A protein surface that mixes greasy side chains, charged groups and exposed backbone poses an awkward chemical problem. A binder has to cover the hydrophobic parts while supplying partners for the polar groups it cuts off from water. The site here, on a DUF3168 domain-containing protein from Campylobacter ureolyticus, spread all three features across a helix, a loop and a strand.

Target sequence: MMIINLVKYLKDNLGIEFYPEIAPKSAKSPCGVYNIINESERISVNLGSFQTDFFIQIDIYTTSYKEAQIFKEKLKNALFGFERPIIALNFKESFEYDEYRLICEFESFE

The starting binder was a nanobody of 124 residues: QVQLVESGGGLVQAGGSLRLSCAASGFTSDDGPMGWYRQAPGKQRELVAAINTDGSINYGDSVKGRFTISRGNAKNTVYLQMNSLSVEDTAVYYCARREYSLSGSGQETSTAYWGQGTQVTVSS

Predicted starting complex, target first:
């Protein structure tokens, strides 16, 4: 299952815990959150194979701007080296309630 | 206009070696992340090797120890040295590169660019 492999891979490469959907109140910064925003299926007639497309969001919460930029670069490097291609990659950042949120959205498939 | 041009594919006997190369042109930087993916018939495209701007490298599990990615002095060329080839390495090999752009809102986006692919066929 692609999402399980992705989360394990990101945990190993970034050295932080990842939680599904929402970080629990007890989560320690820095931490990650993952969500499958959309999952769809298609058949490639030219390849004769079945493909599942995923639209995924990864959030990383940090307590400083410098830490957020460090994790942004780590995430960029990790995603390029993931076992499945990563496409349509998009990064956004926000700062609310004294925490930085790095938002990463992308597509992948299996 | 951007281009990725692959070369070095072909037919080789099991246990043999091949060296692939990919030249990038038309990109805004010379040192963007580059790598190789492969697709065998009836399978999804999978990572072979990737080299990031900072020089860090990732290999697919099935090729680790046998394949080596390297970047040329000009940084817009990458090479894949493939040793100890087996029939399971038969696939179309695609060069890949990612380029990032920053929007006026501070949002950073990127797209992966792909070469046309070069066939590698390993005979037993």
């Amino acid at each position: 299952m692609m999402i399980i492999n992705l989360v394990k891979y990101l945990k190993d490469n970034l050295g932080i815990e990842f939680y599904p959907e929402i970080a629990p109140k007890s989560a320690k910064s820095p931490c990650g959150v993952y969500n499958i925003i959309n999952e769809s299926e298609r058949i490639s007639v030219n390849l004769g194979s079945f493909q599942t497309d995923f639209f995924i969001q990864i959030d990383i919460y940090t307590t400083s701007y410098k830490e957020a930029q460090i994790f942004k670069e780590k995430l960029k490097n990790a995603l390029f080296g993931f076992e499945r291609p990563i496409i349509a990659l998009n990064f956004k950042e926000s700062f609310e309630y004294d925490e930085y949120r790095l938002i990463c959205e992308f597509e992948s498939f299996e | 206009q951007v281009q990725l041009v692959e070369s070095g594919g072909g037919l080789v006997q099991a246990g043999g070696s091949l060296r692939l190369s990919c030249a990038a042109s038309g990109f805004t930087s010379d040192d963007g992340p580059m790598g190789w993916y492969r697709q065998a018939p009836g399978k999804q495209r999978e990572l072979v090797a990737a080299i990031n701007t900072d020089g860090s490298i990732n290999y697919g599990d099935s090729v680790k120890g046998r394949f080596t990615i390297s970047r040329g002095n000009a940084k817009n060329t990458v090479y894949l040295q493939m040793n100890s080839l087996s029939v399971e390495d038969t696939a179309v090999y695609y060069c890949a590169r990612r380029e990032y752009s920053l929007s006026g809102s501070g949002q950073e986006t990127s797209t992966a660019y792909w070469g046309q692919g070069t066939q590698v066929t390993v005979s037993s």

All structures and binding effects described here were computed, not measured. Residues are numbered sequentially along each chain, not by an antibody scheme. Each candidate carried changes to the parent, meaning the best binder so far, and was compared with it.

## Candidate 1: A50I and N58W

Both changes enlarged residues in CDR2, the second binding loop, where A50 rested against target F80 and N58 against target G81. With the parent as the baseline, the pair sharply lowered predicted affinity. The complex could not be modelled reliably. Crowding was a plausible cause, but neither change could be blamed individually.

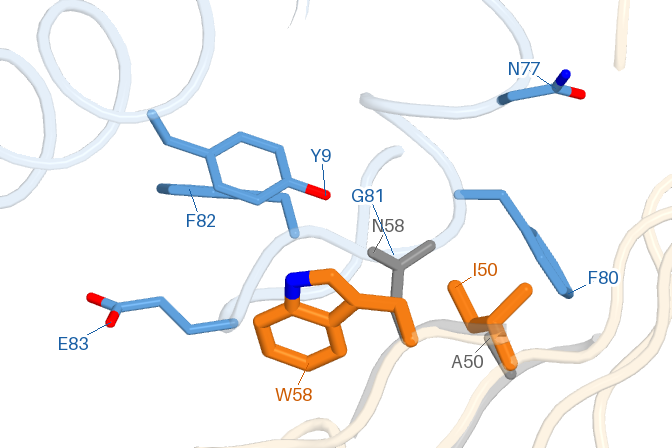
A50I and N58W are overlaid on the parent's pose near target F80 and G81, with old side chains gray, new ones orange and target residues blue. Throughout, dashed lines are the polar contacts of just the one model drawn; the description keeps to bonds found in a majority of the models.

## Candidate 2: N52Y and R98K

In CDR2, N52 hydrogen-bonded to the backbone of target N77. In CDR3, R98 lay against target F80 and L89 and bonded to the backbone of I86. With N52Y and R98K, the binder's predicted hold loosened greatly, and no dependable pose emerged. Either replacement might have cost a backbone hydrogen bond.

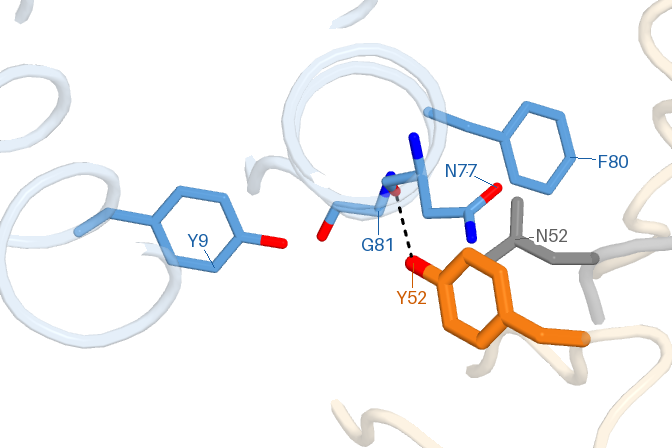
N52Y is shown with target Y9, N77, F80 and G81.

## Candidate 3: T109I

T109, in CDR3, touched target N90. Swapping it for isoleucine pushed predicted binding essentially nowhere, and the parent was kept. I109 touched the same asparagine, suggesting that this contact did not need threonine's hydroxyl.

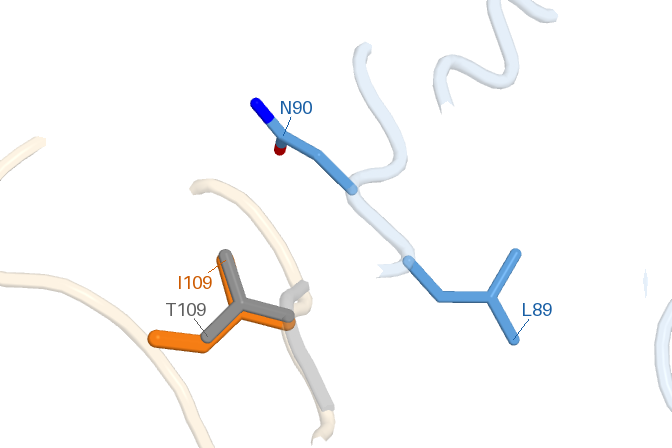
T109I is shown beside target L89 and N90.

## Candidate 4: N52D

This change put a carboxylate in place of the binder amide that bonded to the backbone of target N77. The variant's predicted affinity decreased steeply, and its placement was uncertain. Aspartate has nearly the shape of asparagine, but its charged side chain cannot donate a hydrogen bond, which probably made it a poor partner here.

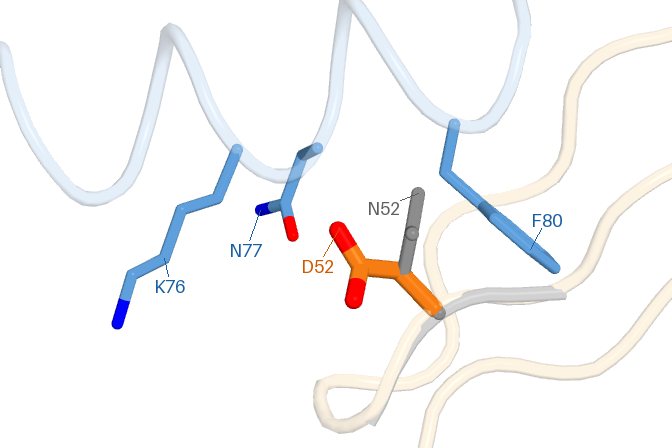
N52D is overlaid on the parent's pose near target K76, N77 and F80.

## Candidate 5: S110V

S110, in CDR3, paired backbone to backbone with target L89. The prediction classed S110V as affinity-reducing, without a trustworthy structure. Valine retains the backbone groups needed for pairing, so its branched side chain may have fitted poorly this close to the target.

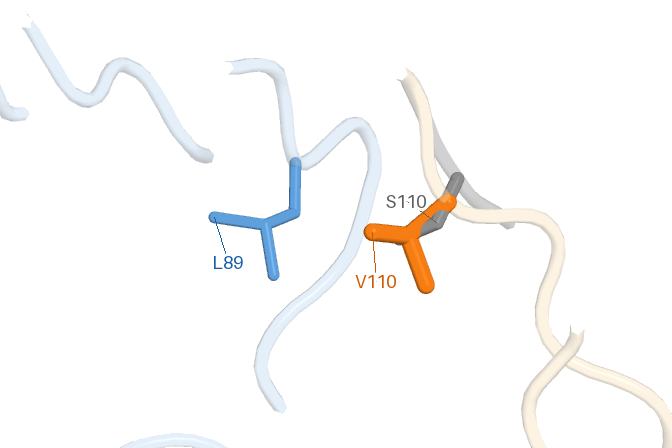
S110V is shown beside target L89.

## Candidate 6: D54P and S110L

Proline replaced D54, a CDR2 residue hydrogen-bonded to target N77, while leucine replaced S110 opposite target L89. Relative to the parent, the pair greatly lowered expected affinity. The binding geometry was unresolved. A lost hydrogen bond, a strained CDR2 or extra bulk at 110 could each have contributed.

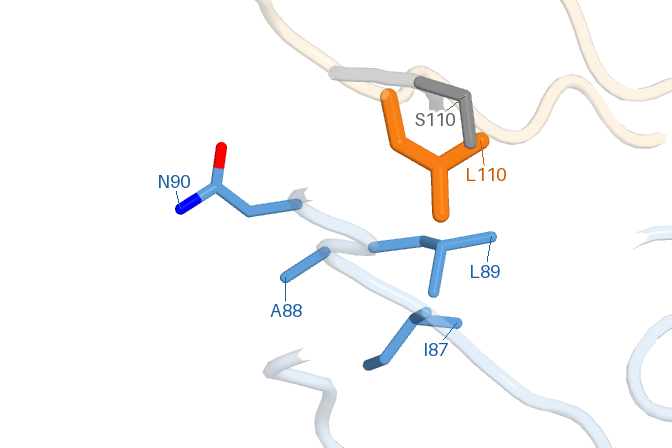
S110L is overlaid on the parent's pose alongside target I87, A88, L89 and N90.

## Candidate 7: R98L

R98L shortened and neutralized the CDR3 side chain that reached target F80, L89 and the I86 backbone. With this change, the modelled hold tightened, and the candidate became the parent.

L98 kept only the F80 contact. Elsewhere, binder S110 gained another hydrogen bond to the target L89 backbone, binder A112 met target I87, and binder Q44 replaced R45 as a hydrogen-bond partner of target R84. Leucine's hydrophobic match to phenylalanine may have helped, as may the resettling around it.

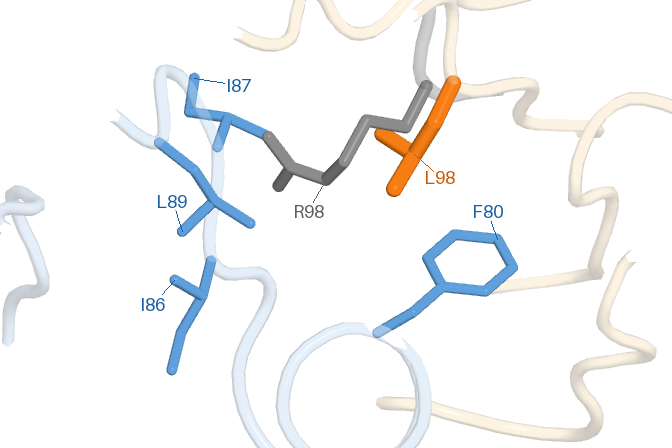
R98L is shown with target F80, I86, I87 and L89.

## Candidate 8: Q107Y

In the new parent, CDR3 residue Q107 leaned on target K92. The Q107Y variant's computed affinity decreased substantially. No reliable pose was available to explain why, though a rigid ring may have been harder to accommodate than flexible glutamine.

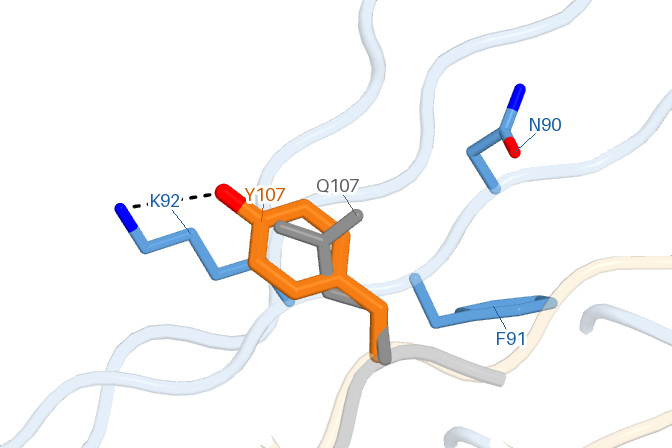
Q107Y is shown near target N90, F91 and K92.

## Candidate 9: S110E

Binder S110 now nestled against target L89, bonding to its backbone through both main chain and hydroxyl. S110E was predicted to be strongly affinity-reducing, and gave no convincing complex. Like valine and leucine, glutamate is larger than serine and lacks its hydroxyl, so the position seemed to suit a small hydrogen-bond donor.

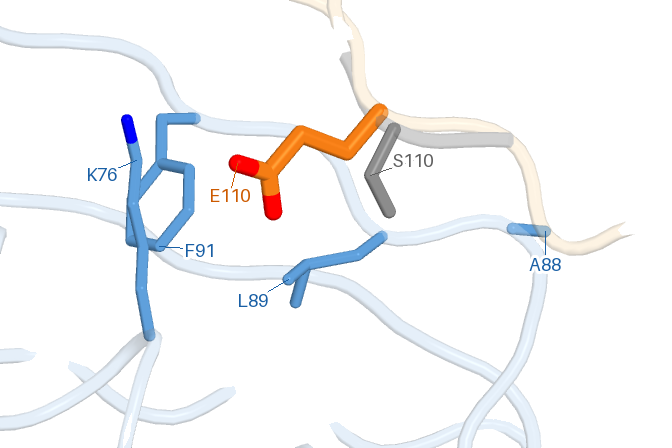
S110E is shown with target K76, A88, L89 and F91.

## Candidate 10: P33D

P33, in CDR1, sat against target F80. The computation put P33D in the strongly affinity-reducing class and left its pose in doubt. Trading proline's nonpolar ring for a charge beside an aromatic side chain probably sacrificed packing and made it costlier to shed water.

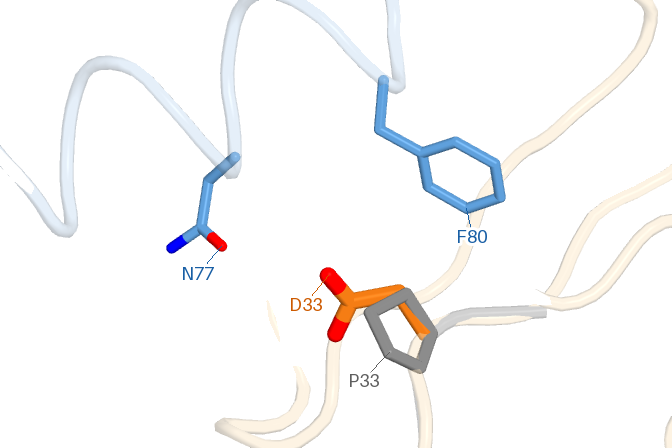
P33D is overlaid on the parent's pose near target N77 and F80.

## Candidate 11: N58H and A112L

N58 in CDR2 touched target G81, and A112 in CDR3 touched target I87. Against the parent, N58H and A112L together raised predicted affinity, and both were carried forward.

H58 kept the G81 contact and added hydrogen bonds to target Y9 and the N77 backbone. L112 only grazed target F80, P85, I86 and I87. Binder R45 took back the bond to target R84 from Q44 but lost contact with target P85. Histidine's new bonds offered a tempting explanation, although this candidate could not separate the two changes.

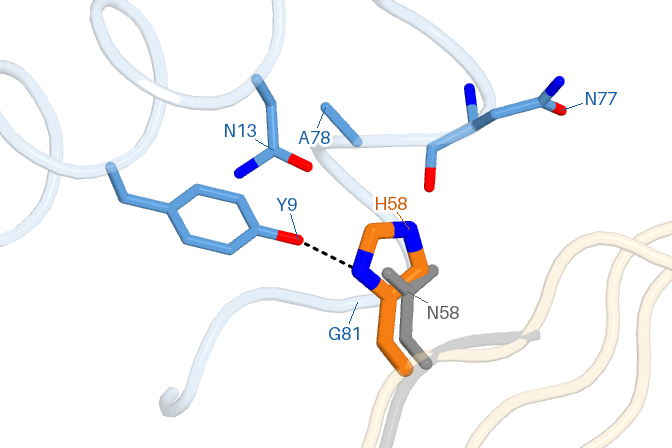
N58H is shown with target Y9, N13, N77, A78 and G81.

## Candidate 12: A50F

The methyl group of binder A50 lay against target F80. With A50F, the predicted hold loosened drastically, and the binder could not be placed with confidence. Two aromatic rings can pack well, but alanine apparently already filled the available room.

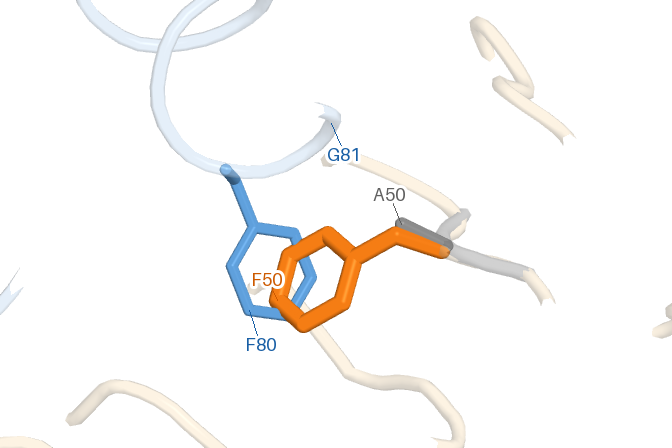
A50F is overlaid on the parent's pose beside target F80 and G81.

## Candidate 13: Q107Y on a different parent

In this parent, binder Q107 hydrogen-bonded to target N90 as well as touching K92. Q107Y pushed predicted binding downward. The tyrosine still met K92 but made no bond to N90, suggesting that glutamine's flexible amide suited this polar strand better.

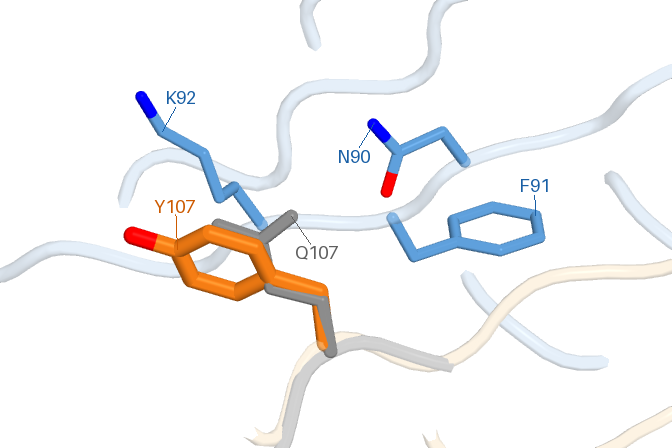
Q107Y is shown alongside target N90, F91 and K92.

## Candidate 14: G35W and A96L

G35 in CDR1 and A96 in CDR3 each only brushed target F80. With tryptophan and leucine in their places, expected affinity decreased markedly, and no credible pose was found. The larger side chains may have crowded F80 or disturbed the nanobody's own packing, with the share of each unknown.

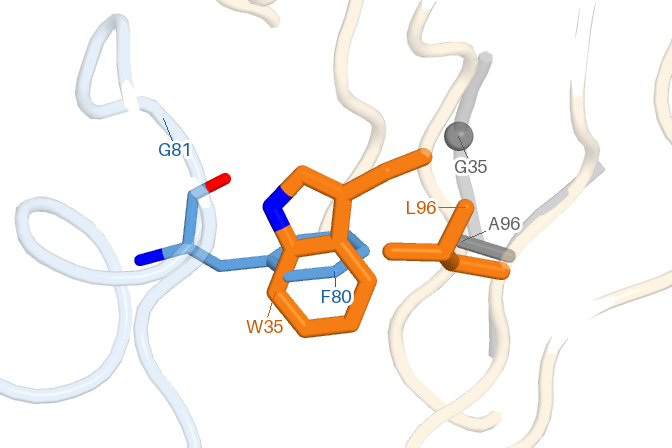
G35W and A96L are overlaid on the parent's pose near target F80 and G81.

## Candidate 15: Q107Y and L112A

These changes replaced binder Q107, which engaged target N90 and K92, and binder L112, which skimmed target F80 and the P85 to I87 loop. The pair was predicted to be strongly affinity-reducing.

Y107 touched N90 and K92 without the hydrogen bond. A112 contacted target I86 and I87 and paired with the I87 backbone, while binder S110 lost its packing against target L89. The drop exceeded that of Q107Y alone on the same parent, suggesting that leucine at 112 helped, although its own contacts did not show why.

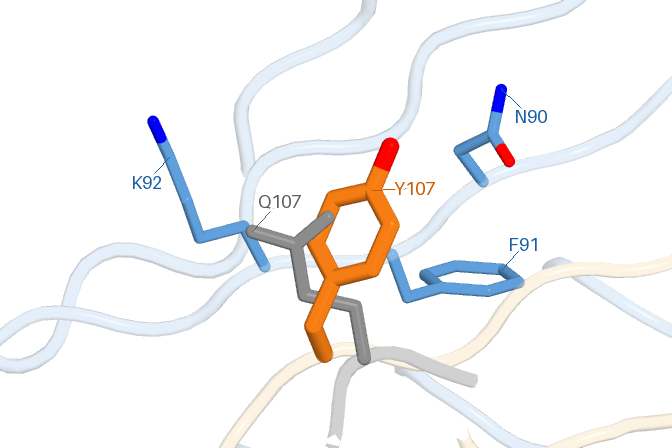
Q107Y is shown with target N90, F91 and K92.

## Candidate 16: L98R

Binder L98 rested on target F80, and L98R returned it to the starting arginine. Compared with the parent, this raised predicted affinity, and the change was kept.

R98 touched target F80 and L89 and again bonded to the I86 backbone. Binder Q44 and R45 gained packing against target R84 and P85 respectively, while binder S110 lost its packing on L89. Since leucine had been favored earlier, the preference at 98 appeared to depend on context, perhaps because L112 or H58 altered how the loops settled.

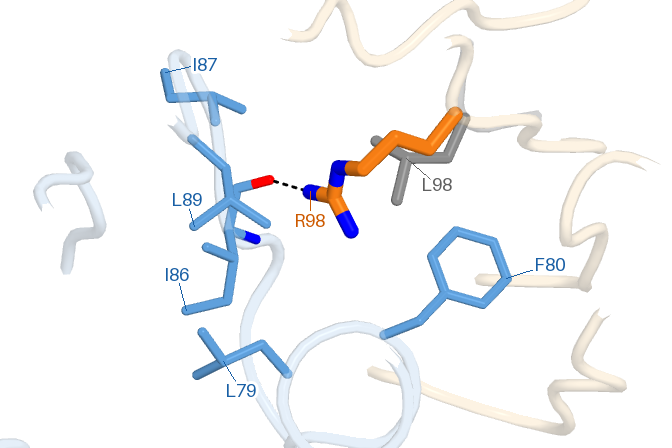
L98R is shown with target L79, F80, I86, I87 and L89.

## What the predictions favored

Candidate 16 was the best design overall. It differed from the start only by N58H and A112L, yet its predicted binding was far better and its interface was modelled with confidence.

Final sequence: QVQLVESGGGLVQAGGSLRLSCAASGFTSDDGPMGWYRQAPGKQRELVAAINTDGSIHYGDSVKGRFTISRGNAKNTVYLQMNSLSVEDTAVYYCARREYSLSGSGQETSTLYWGQGTQVTVSS

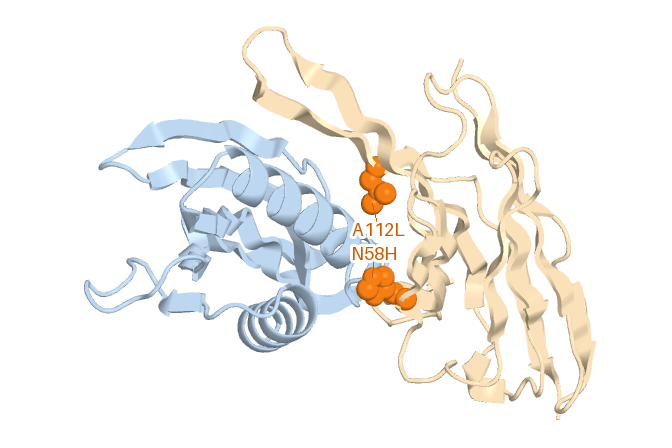
The whole final complex is shown with the target pale blue, the binder pale orange and the side chains that differ from the start as orange spheres.

The predictions favored a close fit around target F80, provided by compact, nonpolar P33 and A50 and the long side chain of R98, which also reached the target backbone. Arginine beat leucine at 98 once H58 and L112 were present. The binder's framework extended this surface, with Y37, R45, L47 and W114 lining the target from F80 to P85, though those positions were never varied.

Around that patch, the preferred binder supplied specific polar partners: an amide at 52 and aspartate at 54 for target N77, and histidine at 58 for target Y9. In CDR3, small, hydroxyl-bearing S110 paired with target L89, and L112 covered target I87. The untested E108 paired with the target F91 backbone and formed salt bridges to K72 and K76. Glutamine was preferred to tyrosine at 107, while 109 accepted threonine or isoleucine.

The changes to avoid, by these predictions, were a negative charge at binder positions 33, 52 or 110, added bulk at 50 or 110, and enlarging 35 and 96 together.